Engineer: How does a binder cover a surface where aromatic rings, very small side chains and positive charges lie side by side? That is the problem at this mostly helical site on a DUF3489 domain-containing protein from Sphingomonadales.

The target: MTDTTTVEAVPKEKRQTKASKVEALLARNAGATLEQMCEATGWQAHTCRAFMSGLRKKGREIVRETGKAGQSNYRFGAVKAATKAS

The starting minibinder, 73 residues long: SRAAKIERLKNKVRTKAKDILKEKGKLTTTTITTATKNAEKAAKQYIEANDEDGDEDIVTELATGIADYILNN

This is the structural model for those sequences.
């Protein structure tokens, strides 16, 4: 059951679920490292990777970039194409 | 139920992780215990996030990650 009437400061996303947190991190222009996703959710690294694999299977494109000391940074590929053309 | 989904995924992930450890020559009482604990945690986390059974690709992903964790620690 969802409560859609009169919600003051609560976001329209019913829960700040762990899945929602990871998706929000991936939607950022800067994306997130695996460590950041683990910290936000309390998940193990392999769980975060499996979650992203599930998103890819559902048609979400996730871009992996190597940055700092070889750490991978992840973000939605559609964010680059859909949000900012320039 | 979610509990049933968690149990099914846990068992599949644990079995696959044990198979990987066995292939690498690292299947011991200690690594079995660690793989079991990690499979349970991973299954719970995955089902909570997706509310659906993981397919064989997801089982493999989780199991490979758990085995890699064990082999590198």

Analyst: The structures and binding changes discussed here are computational predictions, not observations. The binder starts with helix 2 against target Trp43, Thr47 and Phe51, helix 3 against target His46, Ala50 and Lys57, and the connecting loop also reaching that lysine. Each round is compared with the parent sequence, the best design up to that point.

Engineer: Do p.Asn38Leu and p.Gln45Phe, both in binder helix 2, make a gain-of-affinity pair?

Analyst: No, predicted affinity falls sharply. Binder Asn38 hydrogen-bonds to target Gln44, while binder Gln45 rests against target Trp43 and hydrogen-bonds to Thr47. Neither new side chain can form those bonds, but the variant has no reliable pose, and the swaps cannot be judged separately.

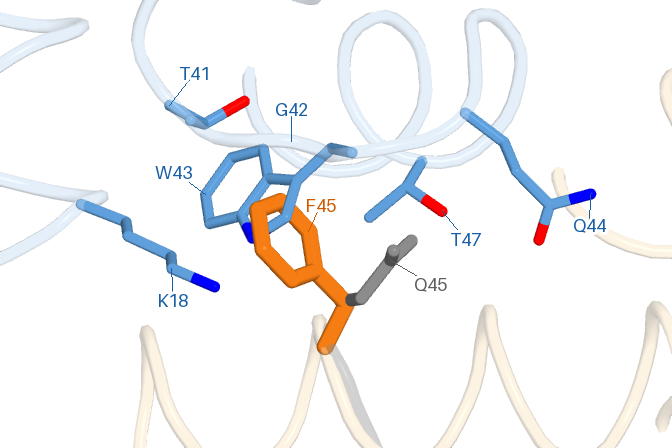
The p.Gln45Phe swap overlaid on the parent pose near target Trp43 and Thr47, with the old side chain gray, the new one orange and target residues blue. Dashes in these pictures mark polar contacts in a single prediction; the discussion ignores those that don't recur across predictions.

Engineer: Is the p.Gln45Met variant a weaker or stronger partner?

Analyst: Weaker, the prediction suggests, and its placement is uncertain. Methionine is about as long as glutamine but lacks the amide, so the hydrogen bond to target Thr47 probably matters.

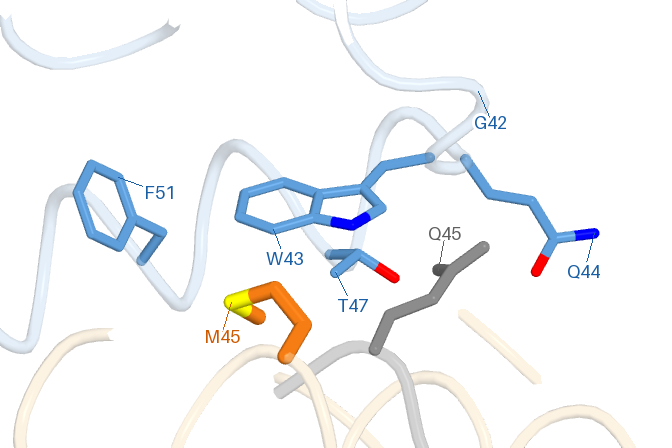
The p.Gln45Met swap near target Trp43, Thr47 and Phe51.

Engineer: Verdict on p.Asn50Ile in helix 2 with p.Asp57Glu in helix 3?

Analyst: Highly beneficial, as modelled, and both enter the parent sequence. Binder Asn50 lies against target Phe51 and hydrogen-bonds to Lys58. Isoleucine keeps the ring contact, adds target Gly54 and has a backbone hydrogen bond with that lysine. Binder Glu57 preserves the salt bridge to target Lys57. Elsewhere, binder Glu52 gains target Lys58, and binder Glu61 leaves target Ala50. Better nonpolar packing is a plausible cause, though neither swap is isolated.

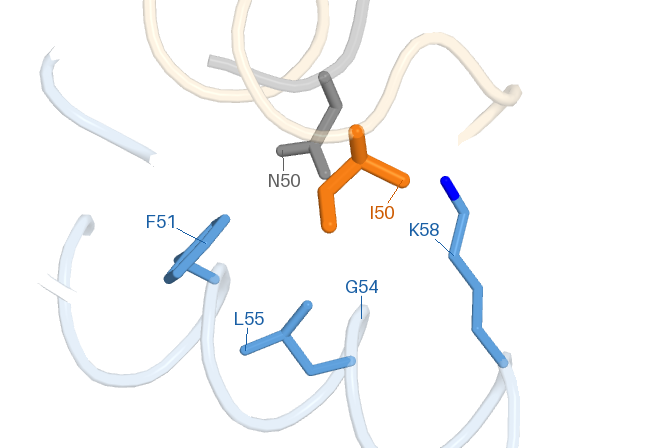
The p.Asn50Ile swap near target Phe51, Gly54 and Lys58.

Engineer: Is p.Ile50Ala expected to increase affinity?

Analyst: No; a large decrease is expected. Alanine holds none of isoleucine's contacts with target Phe51, Gly54 and Lys58. Binder Glu52 and Ile58 also lose touch with the target lysines, so bulk here seems to support neighboring contacts too.

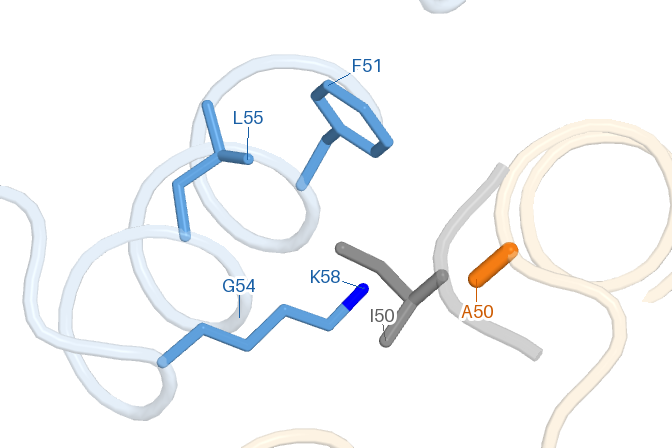
The p.Ile50Ala swap beside target Phe51, Gly54 and Lys58.

Engineer: Which direction does affinity move with p.Asn38Leu alone?

Analyst: Nowhere much, by prediction, and the swap is not kept. In this parent, either side chain only grazes target Gln44. That casts suspicion on p.Gln45Phe in the first round, although the background differs.

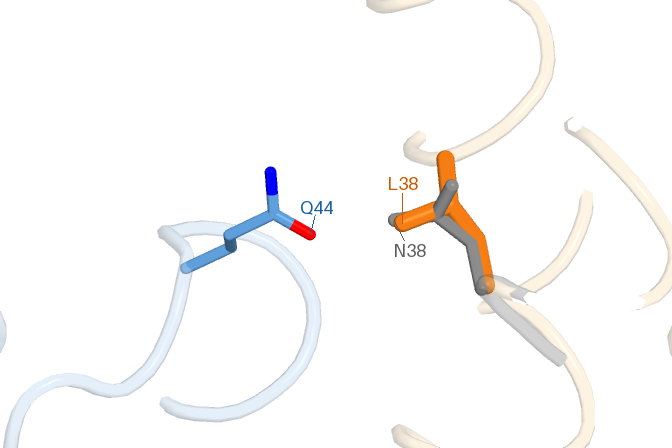
The p.Asn38Leu swap beside target Gln44.

Engineer: Is binding worse or better with p.Tyr46Ser in helix 2 and p.Ile58Ser in helix 3?

Analyst: Far worse, as computed, with no dependable pose. In the parent, binder Tyr46 covers target Ala50, Phe51 and Gly54, and binder Ile58 covers target Ala50, Ser53 and Lys57. Two small polar serines probably leave that patch uncovered, though their shares of the loss are unknown.

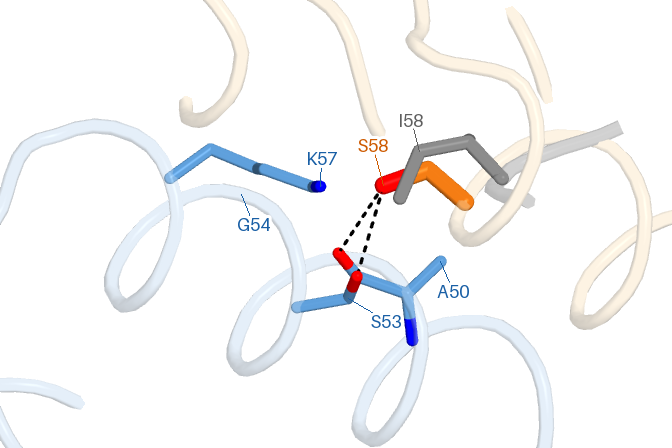
The p.Ile58Ser swap near target Ala50, Ser53 and Lys57.

Engineer: Is p.Leu62Arg, in helix 3, a gain-of-affinity swap?

Analyst: No, it greatly reduces predicted affinity. Leucine sits against target His46 and Ala50. With arginine the binder docks differently, and the new residue forms a salt bridge to target Glu35, hydrogen-bonds to the target's Ala69 backbone and touches its Gly70 and Gln71. The original patch probably cannot house a long, charged side chain, and new contacts elsewhere need not mean a better interface.

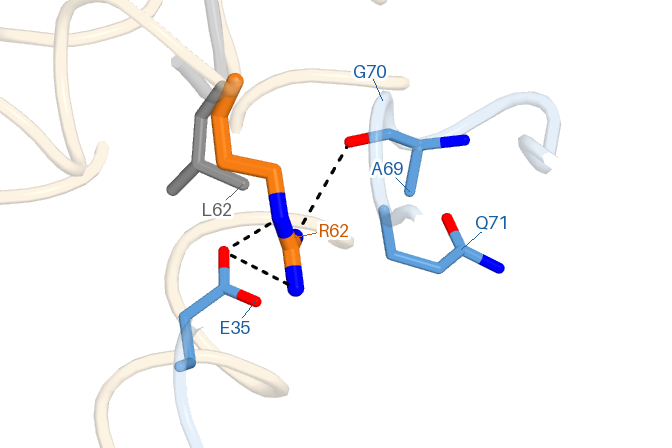
The p.Leu62Arg swap near target Glu35, Ala69, Gly70 and Gln71, with the parent overlaid on the variant's pose.

Engineer: Do p.Lys41Thr and p.Ile50Phe, both in helix 2, make a weaker or stronger partner?

Analyst: Much weaker, it appears from the model. Binder position 41 loses a faint touch on target Gln44. Binder Phe50 meets target Phe51, Gly54 and Lys58 and now also Leu55, while binder Glu52 gains a salt bridge to that lysine. However, binder Tyr46 loses target Phe51. The larger ring may displace its neighbor, but either swap could be responsible.

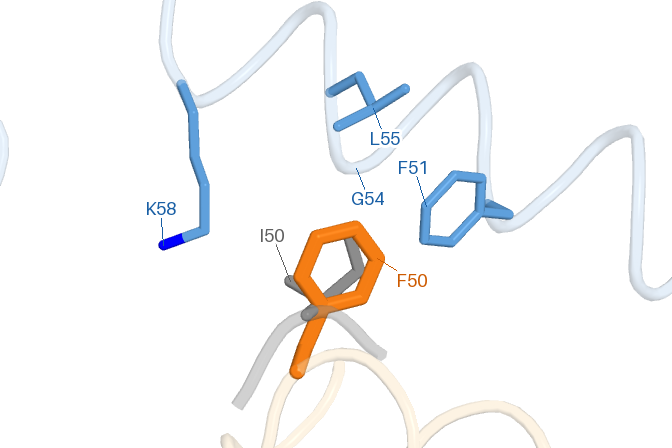
The p.Ile50Phe swap near target Phe51, Gly54, Leu55 and Lys58.

Engineer: Verdict on p.Glu57Gln with p.Tyr69Phe, both in helix 3?

Analyst: Neutral in the prediction, so the parent stays. Binder Gln57 still leans on target Lys57, with a hydrogen bond replacing the salt bridge. Binder Phe69 brushes target Gln44, where tyrosine has no lasting contact, and binder Tyr46 loses target Phe51. The charge at binder position 57 looks dispensable, unless the swaps offset each other.

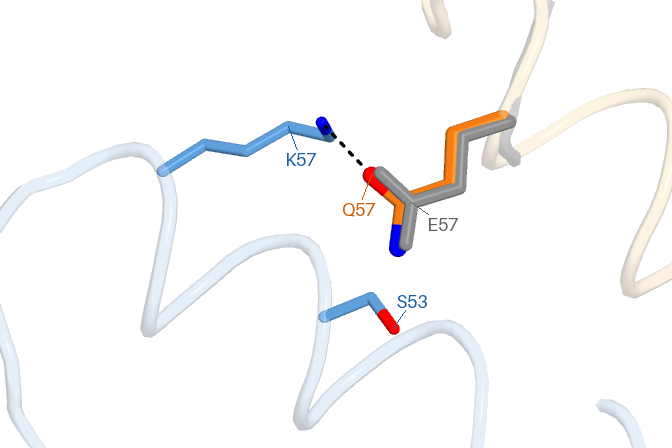
The p.Glu57Gln swap beside target Ser53 and Lys57.

Engineer: Is p.Ile58Leu expected to increase affinity?

Analyst: No; a steep decrease is expected, and no trustworthy pose emerges. Leucine matches isoleucine in size but branches one carbon farther from the backbone. The fit against target Ala50, Ser53 and Lys57 therefore seems to depend on shape as well as hydrophobicity.

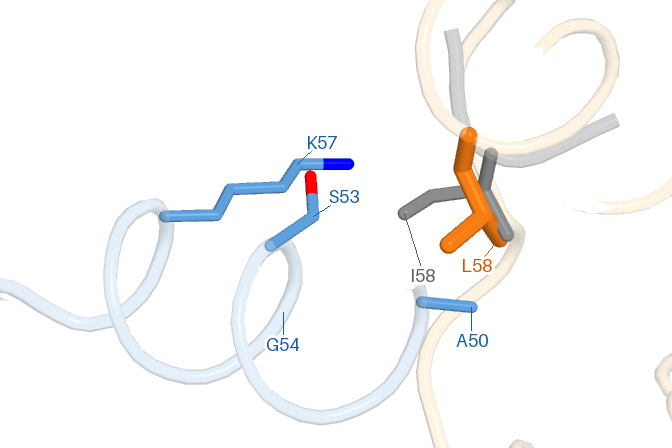
The p.Ile58Leu swap beside target Ala50, Ser53 and Lys57.

Engineer: Which way does affinity move with p.Leu62Pro?

Analyst: Far downward, as predicted, and the binder cannot be placed reliably. Proline removes the side chain that meets target His46 and Ala50. It also lacks the backbone amide hydrogen that a helix uses, so it may distort binder helix 3.

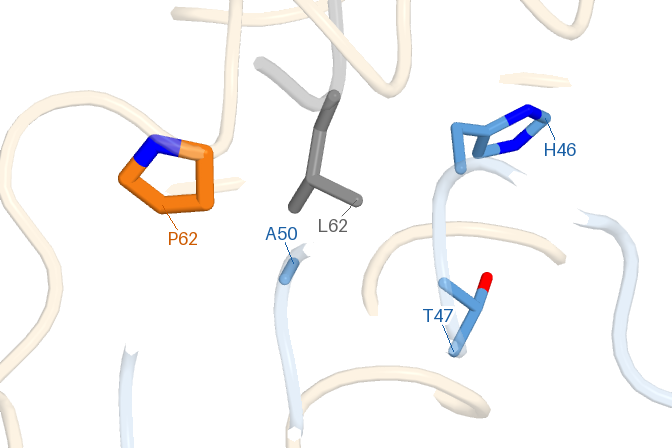
The p.Leu62Pro swap overlaid on the parent pose near target His46, Thr47 and Ala50.

Engineer: Is binding worse or better with p.Gly65Ser, also in helix 3?

Analyst: Much worse in the model, with the docking left uncertain. Binder Gly65 only skims target His46, so its contacts alone do not explain this. Perhaps the helices approach too closely to admit even a small side chain.

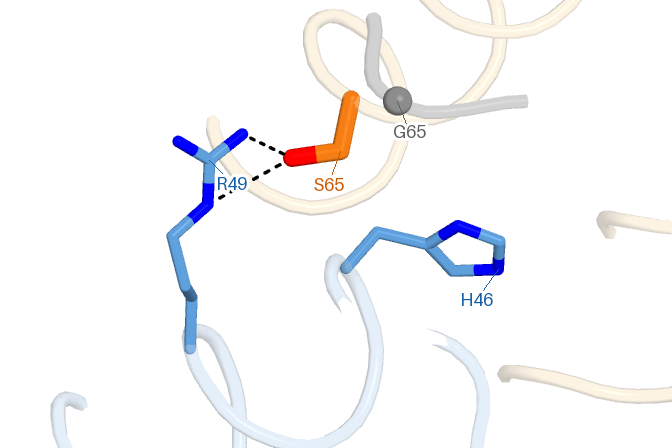
The p.Gly65Ser swap near target His46 and Arg49.

Engineer: Does p.Asp55Glu, in the binder's connecting loop, bring a gain in affinity?

Analyst: No, computed affinity drops a long way. Glutamate keeps the salt bridge to target Lys57 but loses aspartate's close packing against it, and the backbone hydrogen bond between binder Ile50 and target Lys58 disappears. Since the charge is unchanged, the extra length is the likely problem.

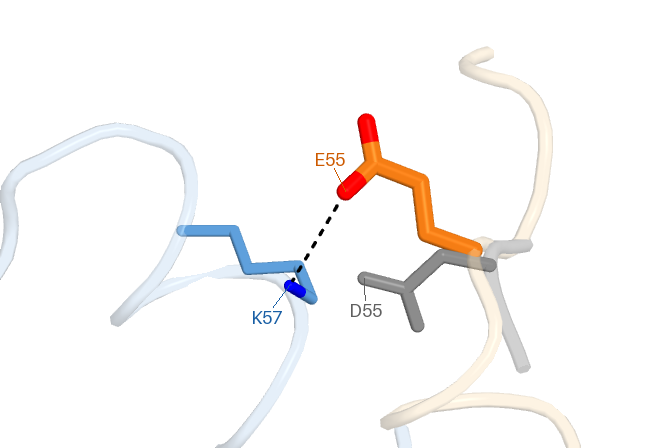
The p.Asp55Glu swap beside target Lys57.

Engineer: With p.Ala42Gly in helix 2 and p.Ile66Pro in helix 3, is the binder a weaker or stronger partner?

Analyst: Weaker, going by the prediction. Binder position 42 still grazes target His46 and Thr47, and binder position 66 still rests on that histidine. Binder Asn38 gains a backbone hydrogen bond with target His46, while binder Ile50 loses its own with target Lys58. Glycine and proline both tend to destabilize helices, which may matter more than these contact changes.

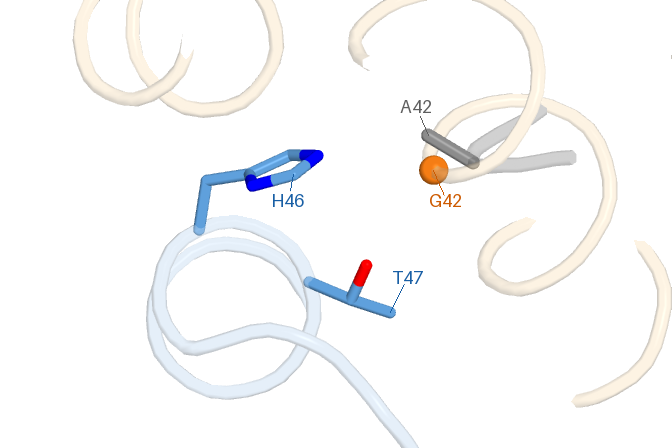
The p.Ala42Gly swap near target His46 and Thr47.

Engineer: Verdict on p.Asn38His with the loop swap p.Glu52Ile?

Analyst: Neutral, as computed, and neither is carried forward. Binder His38 turns a glancing contact with target Gln44 into a hydrogen bond, and binder Ile52 lies against target Lys58 as glutamate does. Both positions seem tolerant, and an added hydrogen bond evidently guarantees no gain.

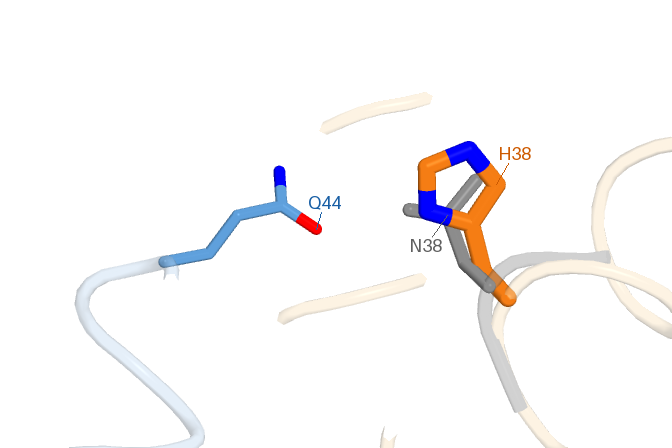
The p.Asn38His swap beside target Gln44.

Engineer: Are p.Ala49Gly in helix 2 and p.Ile58Ala expected to increase affinity?

Analyst: No; a large decrease is expected. Binder Ala49 nestles against target Trp43 and Phe51, whereas glycine hardly reaches target Ala19 and Phe51. Binder Ala58 keeps only faint contact with target Ala50 and Ser53. Binder Ile50 loses its backbone bond with target Lys58, binder Glu52 leaves that lysine, and binder Glu61 trades its hydrogen bond to target Ser53 for contact with Ala50. Together the truncations probably hollow out the interface.

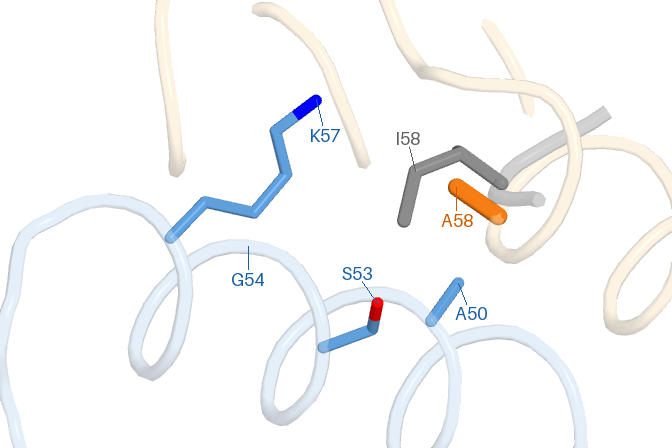
The p.Ile58Ala swap near target Ala50, Ser53 and Lys57.

Engineer: Which direction does affinity take with p.Leu62Gln?

Analyst: Sharply downward in the prediction. Glutamine keeps target Ala50 but loses His46. On the other helix, binder Tyr46 loses target Phe51 and binder Ala49 loses target Trp43. Taken with arginine and proline, this suggests that the position needs a nonpolar residue that suits a helix.

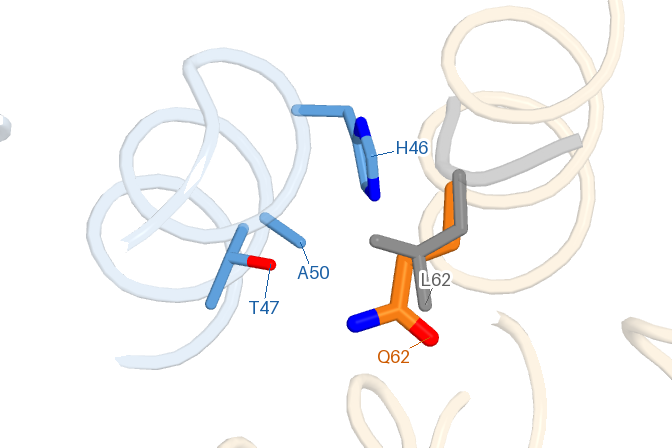
The p.Leu62Gln swap near target His46, Thr47 and Ala50.

Engineer: Is binding worse or better with p.Glu61Ile, in helix 3?

Analyst: Better, as modelled, and the swap joins the parent sequence. Binder Glu61 hydrogen-bonds to target Ser53, whereas isoleucine settles against target Arg49 and Ala50. Binder Glu57 takes over the bond to the serine, so the gain plausibly comes from adding nonpolar contact while that hydroxyl keeps a partner.

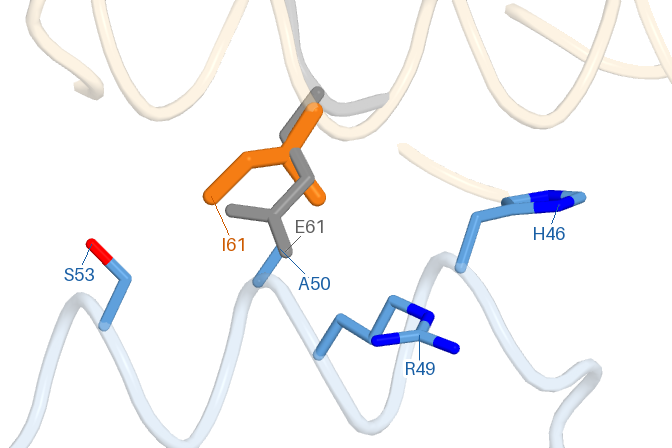
The p.Glu61Ile swap near target Arg49, Ala50 and Ser53.

Engineer: Are p.Gln45Pro and p.Tyr46Phe a gain-of-affinity pair?

Analyst: No, they greatly reduce predicted affinity. Binder Pro45 still touches target Trp43 and Thr47 but loses the hydrogen bond to the threonine, and it may strain helix 2. Binder Phe46, lacking tyrosine's hydroxyl, keeps target Ala50 and Phe51 but loses Gly54. Either swap could account for the drop.

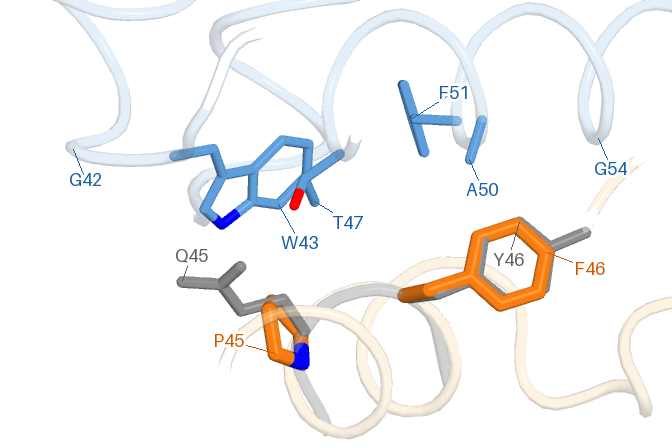
The p.Gln45Pro and p.Tyr46Phe swaps near target Trp43, Thr47, Ala50, Phe51 and Gly54.

Engineer: Which design comes out best overall?

Analyst: The one carrying p.Asn50Ile, p.Asp57Glu and p.Glu61Ile. It is predicted to bind far better than the start, and its interface is modelled with confidence.

Its sequence: SRAAKIERLKNKVRTKAKDILKEKGKLTTTTITTATKNAEKAAKQYIEAIDEDGDEEIVTILATGIADYILNN

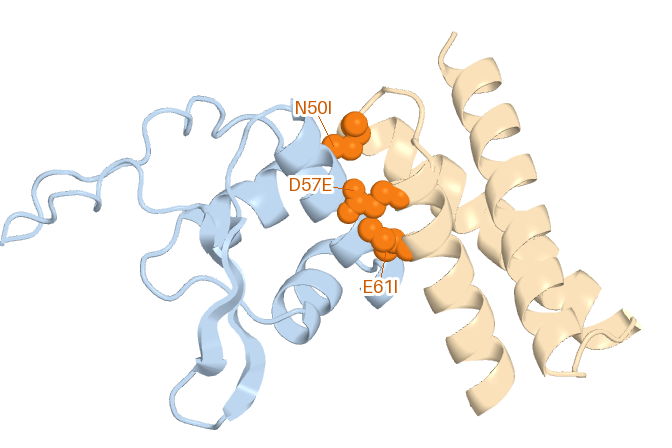
The final complex, with the target pale blue, the binder pale orange and the side chains from p.Asn50Ile, p.Asp57Glu and p.Glu61Ile as orange spheres.

Engineer: What does this target want from a binder?

Analyst: The predictions favor a closely fitted, largely nonpolar face. On binder helix 2, that means Tyr46 over target Ala50, Phe51 and Gly54, a compact Ala49 against target Trp43 and Phe51, and Ile50 against target Phe51 and Gly54. On binder helix 3, it means aliphatic Ile58, Ile61 and Leu62 around target Ala50, with glycine at binder position 65 beside target His46.

Around that face, they favor polar groups of suitable reach: binder Gln45 for target Thr47, and the short binder Asp55 for target Lys57. Binder Glu57 ends up bonding to target Ser53, Arg56 and Lys57, though glutamine appears tolerated there in an earlier parent. Binder positions 38, 52 and 69 look more permissive.

The predictions argue against shrinking the central side chains, putting polar residues at binder position 62, removing the amide at binder position 45, or placing proline in the contact helices. They also urge care with conservative swaps, since moving a branch at binder position 58 or adding one carbon at binder position 55 carries a large predicted cost.